# Editing a minibinder against a MarR family regulator

The target is a MarR family winged helix-turn-helix transcriptional regulator from Roseobacteraceae.

Target sequence: MSEVPDHIGVDLWRSFRAFEARMYDRLAQAGFDDVTVADSEVLVQIGPQGKTMVALAQGRGVSKQAVQGQVASLVRRGYLEVAPDAQDRRARRVTHSARGREMVAALASIKSDMQAELTQTVGAQGLQQLREALAQLRDALRQT

Starting binder sequence: MRDLTPEEDRAINEVRRRARRQGLDGIAAFVLVDVSLALYEGDDAGADVLDDAIDFLDENERRRR

Modelled complex:
């Protein structure tokens, strides 16, 4: 008897894990080998205009001290910068450094490149069929 | 890349905070990276994923209570 069920739920989980691992392996190969998924989420949360330290803490549901520690770590690694806010010079504003912008751009490019490579590997029809099957699966599961 | 609307930012923050409270912050971090990048590029598929995430968090909260 099989000790591990071979069913679609396991296949979906394995596929997700493989995709995630490939993305972050490529990010490391691009020179960003000190960035976790959690670090990436902070960098992306900040966005192109930056955020105040207070807004980051509120959006993350954590203390100001916890956010300050996270931001300080990313500043030391060269991804973030902190300066007085232009609208309220007593507030601290967090923005991407040049390396931080490069990292976020690399992540977006990797996402696009992986899509193109999957299309080459399975063919445009194969990828379309997979997407249609996944949509049908989601619809069927939601109706229950 | 365009900036997020205040509504998009609030929805993303809601998902982040609620996922953390439910012990789902690792999966949420991955999903929110992808969603935010899609929204910065103007891809409305990001909004659909946010709606799905909120529905999931609502259902999961009911089960935990």
């Amino acid at each position: 008897m099989s000790e591990v069920p071979d069913h679609i739920g396991v296949d979906l989980w394995r596929s997700f894990r493989a995709f995630e691992a490939r993305m972050y392996d490529r990010l490391a190969q691009a020179g960003f080998d000190d960035v976790t998924v959690a670090d990436s989420e902070v960098l992306v949360q900040i966005g192109p205009q930056g955020k105040t330290m207070v807004a980051l803490a509120q959006g993350r549901g954590v203390s100001k001290q916890a956010v300050q520690g996270q931001v300080a770590s990313l500043v030391r690694r060269g991804y973030l910068e902190v300066a007085p806010d232009a609208q309220d010079r007593r507030a601290r504003r967090v923005t991407h450094s040049a390396r931080g912008r490069e990292m976020v751009a690399a992540l977006a490019s990797i996402k696009s490149d992986m899509q193109a490579e999957l299309t080459q590997t399975v063919g445009a029809q194969g990828l379309q069929q997979l997407r249609e099957a996944l949509a049908q699966l989601r619809d069927a599961l939601r109706q229950t | 890349m365009r900036d997020l609307t205040p509504e998009e930012d609030r929805a993303i923050n809601e998902v982040r905070r609620r996922a953390r409270r439910q012990g789902l912050d690792g999966i949420a971090a991955f999903v929110l990276v992808d969603v935010s990048l899609a929204l910065y590029e103007g891809d409305d598929a990001g909004a659909d994923v946010l709606d799905d995430a909120i529905d999931f968090l609502d259902e999961n909260e009911r089960r935990r209570r």

All structures here are model-generated, and effects on binding are predicted by scoring their interfaces, not measured.

## Candidate 1: A29→M and V33→I

Both edits enlarge side chains in the binder's second helix, where A29 touches target E41 and V33 lies against target S40, E41 and L107. Predicted affinity falls sharply, and the starting design stays. The model cannot place the variant reliably. Crowding near E41 is possible, but neither edit can be singled out.

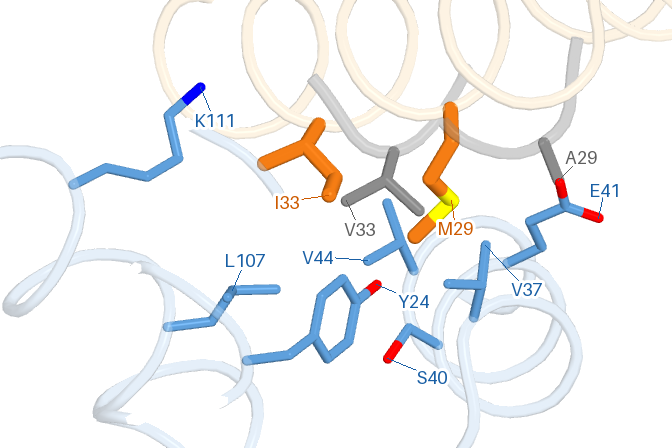
V33→I and A29→M near target S40, E41 and L107, with old side chains gray, new ones orange and target residues blue. Each close-up shows one of several predicted models, with close polar atoms joined by dashes; the text goes by what most predictions agree on, which may be fewer bonds.

## Candidate 2: R17→P and R20→E

In the binder's first helix, R17 hydrogen-bonds to the backbone of target Q58 and touches G59 and G61, while R20 rests on target V62. The pair is predicted to impair binding severely and is dropped. No dependable pose emerges. Proline cannot donate that hydrogen bond and may disrupt the helix, while glutamate reverses the charge at position 20.

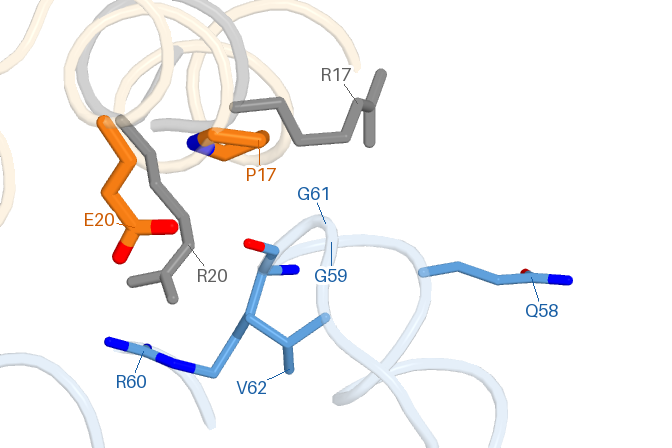
R17→P and R20→E, overlaid on the earlier pose, beside target Q58, G59, G61 and V62.

## Candidate 3: D34→N and S36→T

Binder D34 forms a salt bridge with target K111, and binder S36 only grazes target V44. By the model, this candidate is much less likely to bind, so the starting design remains. Its placement is uncertain. Neutral asparagine cannot keep the salt bridge, a plausible cost, though threonine may contribute too.

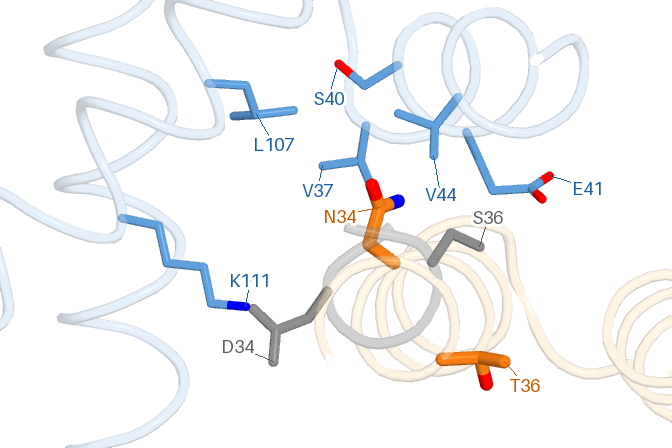
D34→N and S36→T, overlaid on the earlier pose, near target V44 and K111.

## Candidate 4: D3→E and D52→A

D3, in the binder's opening loop, touches target Q49, and D52, in its third helix, pairs with target R142. Predicted affinity decreases, and neither edit is kept. The model finds no convincing arrangement for the complex. Alanine removes the charge that met R142, but its effect cannot be separated from the longer acid at position 3.

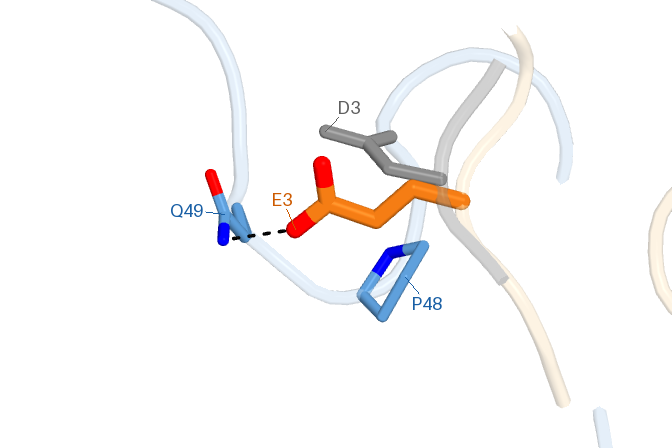
D3→E beside target P48 and Q49.

## Candidate 5: L32→K and V33→T

Binder L32 and V33 both contact target E41, and V33 also reaches S40 and L107. The candidate is far inferior by the score and is set aside. No reliable binding mode appears. Although lysine could in principle pair with E41, making both side chains polar may weaken the helix's hydrophobic face.

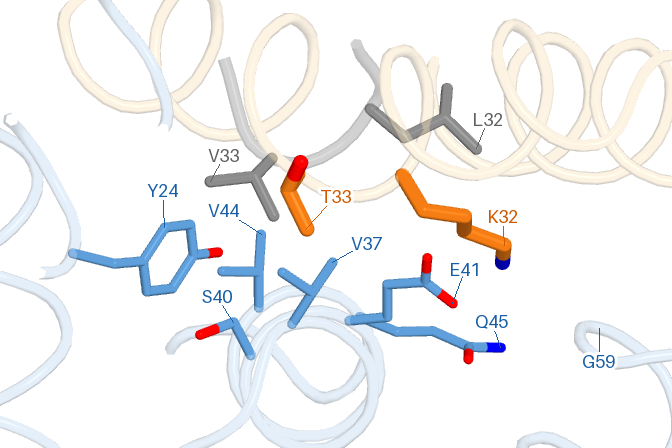
V33→T and L32→K near target S40, E41 and V44.

## Candidate 6: D3→E and V33→L

Binder D3 meets target Q49, while binder V33 sits among target S40, E41 and L107. Predicted affinity drops steeply, leaving the starting design in place. The pose is again unresolved. Leucine branches farther from the backbone than valine and may fit less well, although E3 has now appeared in two unfavorable pairs.

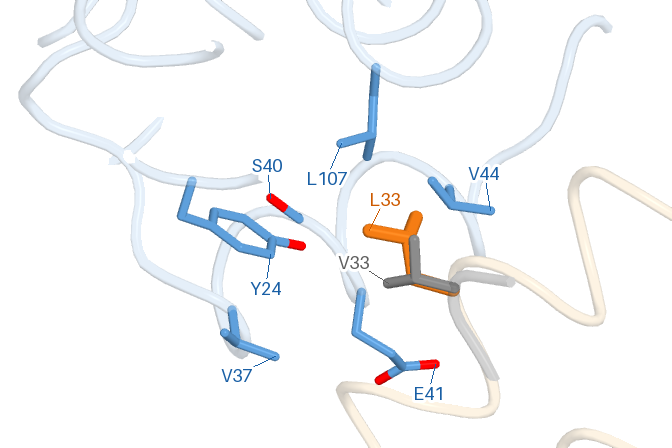
V33→L, overlaid on the earlier pose, among target S40, E41, V44 and L107.

## Candidate 7: D3→Y and S36→R

Binder D3 touches target Q49, and binder S36 hardly reaches target V44. Predicted affinity increases, and this becomes the best design so far.

Y3 lies against both P48 and Q49 in a target loop, and R36 extends along target V44 and Q45, despite approaching the like-charged K51. Binder N13 gains a hydrogen bond to Q45, while binder R16 loses its contacts with target Q45 and R60 and its bond to the G59 backbone. Aromatic rings pack well against proline, and the long arginine covers surface that serine could not, so either edit may help.

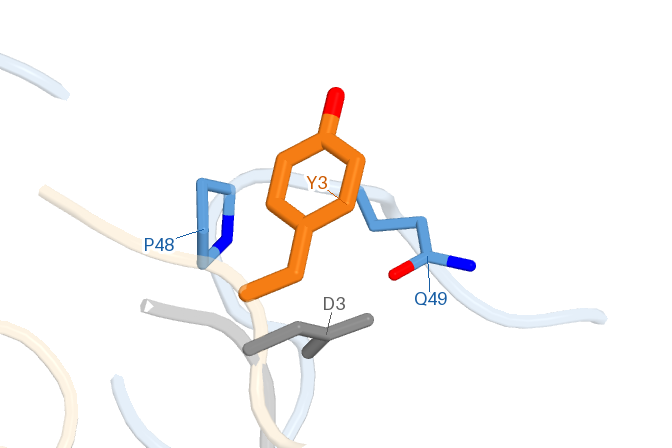
D3→Y against target P48 and Q49.

## Candidate 8: Y3→D and A29→G

Binder Y3 covers target P48 and Q49, and binder A29 touches target E41. These edits are predicted to impair binding and are not carried forward. D3 still reaches both loop residues, but G29 only brushes E41, and binder R20 leaves target V62. Losing the ring may reduce buried surface, and glycine may loosen the second helix.

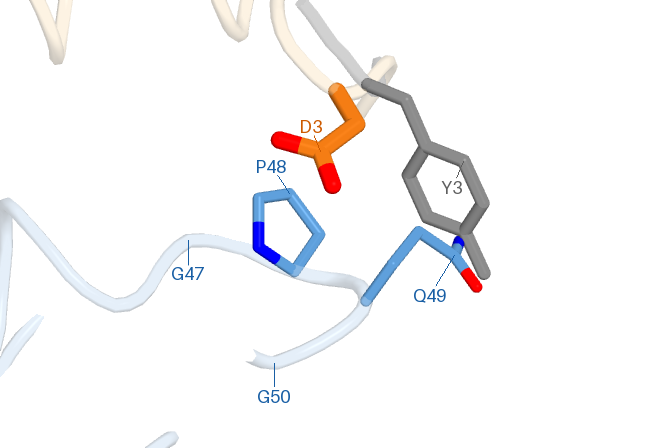
Y3→D beside target P48 and Q49.

## Candidate 9: R17→K and V33→Y

Binder R17 bonds to the backbone of target Q58 and touches G61. Binder V33 now contacts target E41 and V44. The model rates this candidate far less likely to bind, and candidate 7 stands. No trustworthy pose is found. Tyrosine may be too bulky here, and lysine may not reproduce arginine's hydrogen-bond geometry.

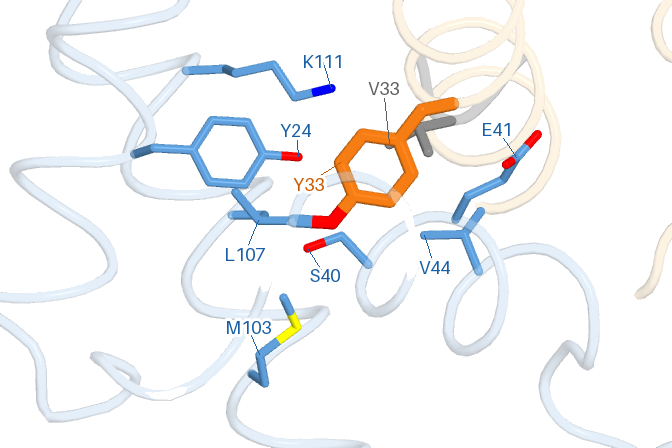
V33→Y among target S40, E41, V44 and L107.

## Candidate 10: V33→I and D55→E

Binder V33 lies against target E41 and V44, while D55, in the binder's third helix, barely reaches target R142. Predicted affinity rises, and both edits enter the best design so far.

I33 contacts target S40 and E41, and E55 remains marginal to R142. The contacts do not clearly explain the gain. Isoleucine keeps valine's branching next to the backbone and adds one carbon, which may fill the site better, while glutamate may stabilize its helix. The failure of candidate 1 therefore does not mean that isoleucine is always unsuitable here.

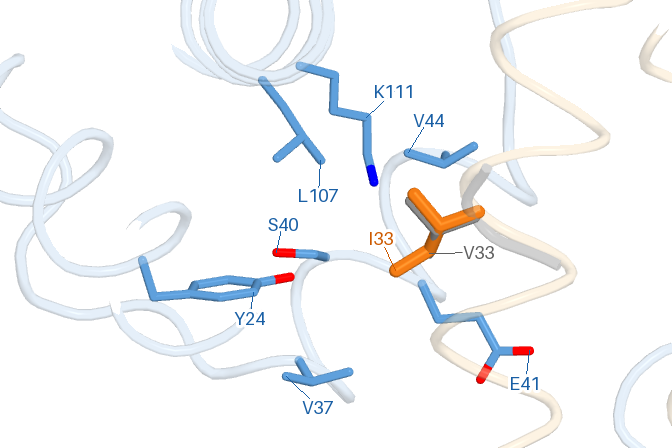
V33→I near target S40, E41, V44 and L107.

## Candidate 11: F30→Y and I33→L

Binder F30 nestles among target F16, F19, E20 and M23, and binder I33 meets target S40 and E41. The result is inferior by the score, so candidate 10 is retained. Y30 keeps F16 and E20 but trades F19 and M23 for target V37. L33 additionally reaches target V44 and L107. As in candidate 6, leucine's shape may be the problem, though the altered ring could also matter.

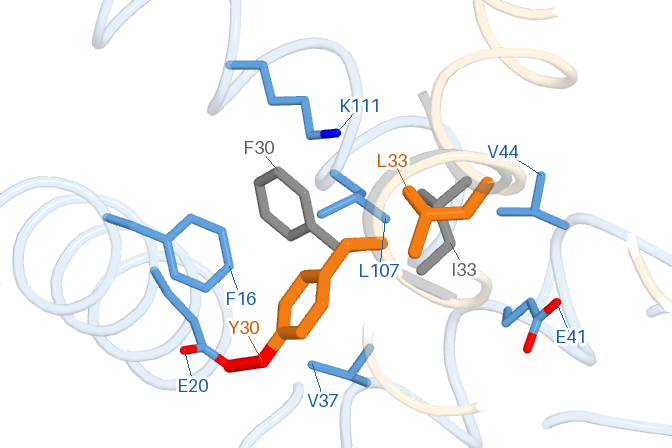
I33→L and F30→Y near target F16, E20, V37, E41 and V44.

## Candidate 12: D9→S and R36→G

D9, in the binder's first helix, forms a salt bridge with target K51, and binder R36 lies along target V44 and Q45. Predicted affinity decreases greatly, and the pair is discarded. The model cannot settle on a pose. Serine gives up the charge pairing, while glycine removes the packing and may destabilize the helix.

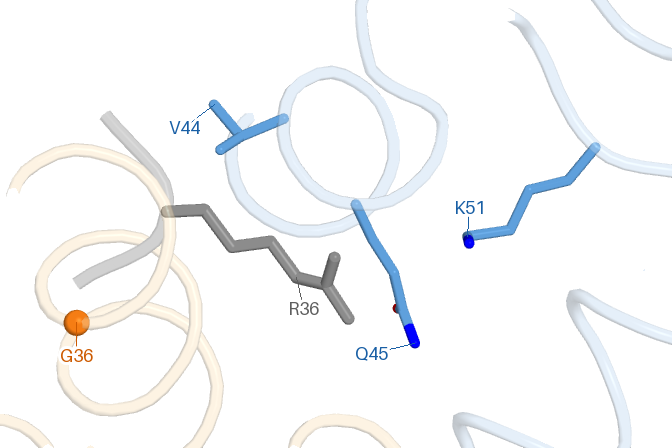
R36→G, overlaid on the earlier pose, near target V44, Q45 and K51.

## Candidate 13: I33→M and R63→D

Binder I33 touches target S40 and E41, whereas R63, near the binder's C terminus, has no lasting target contact. The edits are predicted to impair binding greatly and are not kept.

M33 adds target V44, and D63 stays off the interface. The binder's first helix loses several contacts: N13 with target Q45, R16's packing with E41, and R17 with G61. Flexible methionine may seat the binder differently, but an indirect effect of the charge reversal cannot be excluded.

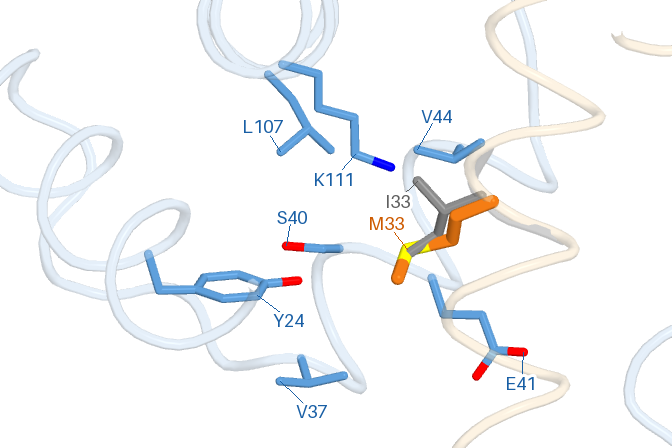
I33→M among target S40, E41 and V44.

## Candidate 14: R16→I and D34→H

Binder R16 forms a salt bridge with target E41, close to the like-charged R60, and binder D34 forms another with target K111. Predicted affinity falls a long way, and candidate 10 remains the best design so far.

I16 touches target R60, while H34 hydrogen-bonds to target E20 and K111 and contacts M23. Both salt bridges are gone, and the new interactions apparently cannot replace them.

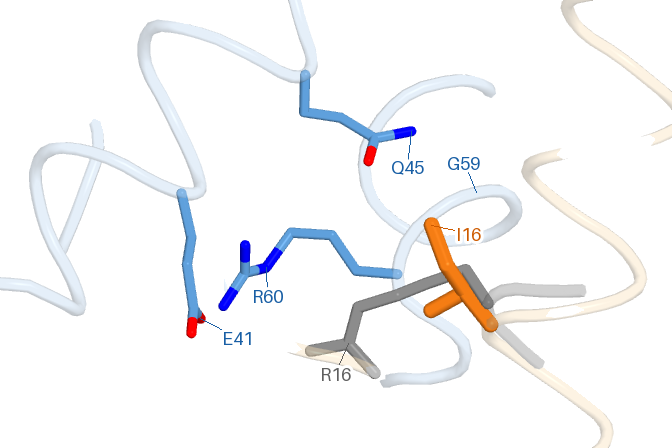
R16→I near target E41, Q45 and R60.

## Candidate 15: L37→F and Y40→T

Binder L37 sits against target V44, L107 and A108. Binder Y40 hydrogen-bonds to the backbone of target V44 and lies against V44, G47 and P48. By the score, this candidate is greatly inferior, and it is dropped.

F37 spreads to target V104 and K111, but T40 makes no steady contact. Threonine has a hydroxyl yet lacks tyrosine's reach, so the lost bond and ring packing are a likely cost.

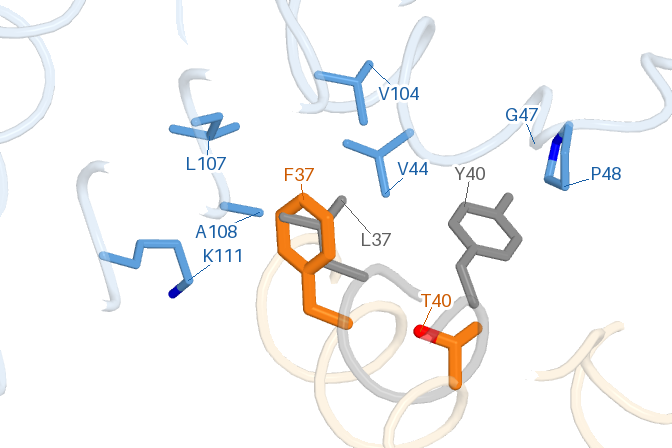
L37→F and Y40→T near target V44, G47, P48, L107 and A108.

## Candidate 16: F30→Y and R36→Q

Binder F30 contacts target F16, F19, E20 and M23, while binder R36 touches target V44 and Q45 near the positive K51. The pair is predicted to improve binding and gives the new best design so far.

Y30 lies against target F16, E20 and V37 and now hydrogen-bonds to E20, a bond absent in candidate 11. Q36 keeps V44, hydrogen-bonds to target E41 and puts no positive charge near K51. Both edits plausibly help by combining packing with a polar partner, though their shares are unknown.

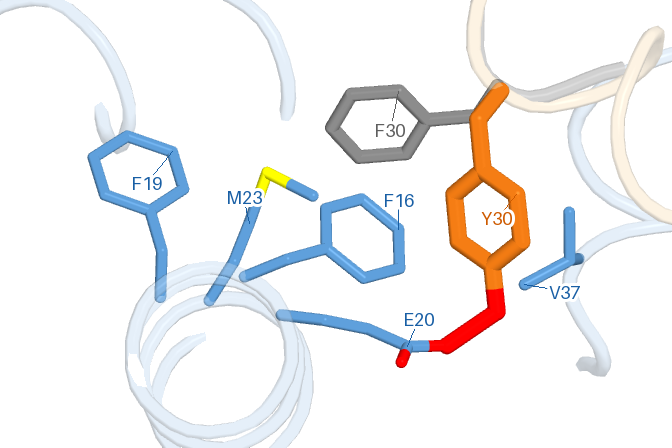
F30→Y among target F16, F19, E20, M23 and V37.

## Candidate 17: A29→M and L37→F

Binder A29 touches target E41, and binder L37 rests on target V44 and L107. The model finds this candidate less likely to bind, so candidate 16 stays.

M29 adds target V37 and A38, and F37 adds target V104, A108 and K111. However, binder I33 loses the contact with V44 that it makes in candidate 16. The larger side chains may hold the helix away from its closest fit.

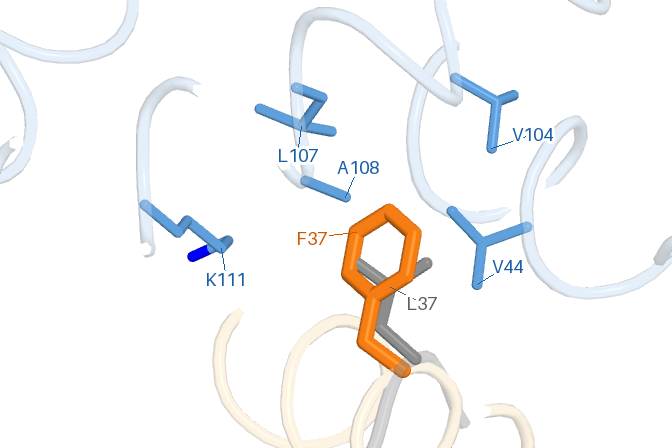
L37→F among target V44, V104, L107, A108 and K111.

## Candidate 18: R16→I and I33→T

Binder R16 pairs with target E41 and touches Q45 and R60, while binder I33 contacts target S40, E41 and V44. Predicted affinity decreases sharply, and neither edit is retained.

I16 only skims target Q45 and G59, and T33 has no persistent contact. Binder Y30 also loses its packing with target E20 and V37. Removing a salt bridge and a hydrophobic contact together probably loosens the center of the interface.

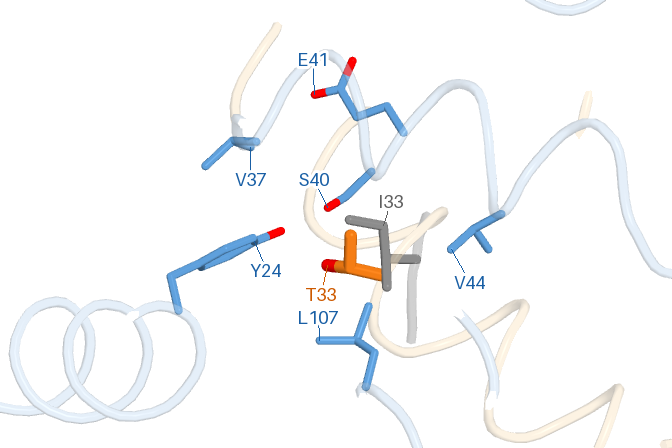
I33→T near target S40, E41 and V44.

## Candidate 19: Y3→D and L37→F

Binder Y3 lies on target P48 and Q49, and binder L37 on target V44 and L107. Predicted affinity falls, and both edits are dropped.

D3 keeps the loop contacts, while F37 again reaches target V104, A108 and K111 as binder I33 loses V44. This repeat of candidate 17's pattern suggests that phenylalanine displaces its neighbor, although losing the ring at position 3 may also cost something.

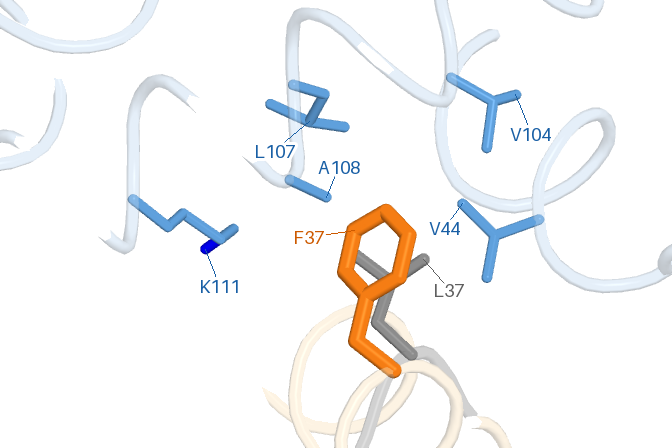
L37→F beside target V44, V104, L107, A108 and K111.

## The best design

Candidate 16 is the best overall, with a confidently modelled interface and much higher predicted affinity than the start. Its net edits are D3→Y, F30→Y, V33→I, S36→Q and D55→E.

Final binder sequence: MRYLTPEEDRAINEVRRRARRQGLDGIAAYVLIDVQLALYEGDDAGADVLDDAIEFLDENERRRR

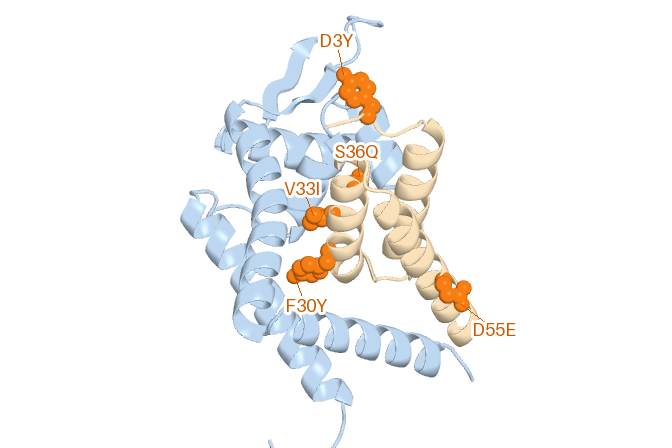
The final complex, with the target pale blue, the binder pale orange and side chains that differ from the start as orange spheres.

## What this target wants from a binder

The predictions favor a binder helix fitted closely against target S40, E41, V44 and L107. On the binder, that means a small alanine at 29, isoleucine at 33 and leucine at 37. Tyrosines at 3 and 40 cover the target loop around P48, and Y40 also bonds to the target's V44 backbone. Binder Y30 and Q36 combine packing with hydrogen bonds to target E20 and E41, respectively.

Around this center, the predictions favor keeping binder D9, R16 and D34 paired with target K51, E41 and K111, respectively, and binder R17 bonded to the backbone of target Q58.

They disfavor removing those charges, putting glycine or proline into the binder's contact helices, adding bulk at 29 or 37, and using threonine, leucine, methionine or tyrosine at 33. Because the edits come in pairs, each preference is an inference. Several inferior candidates gain contacts, so the model appears to favor fit and matched polar partners over sheer reach.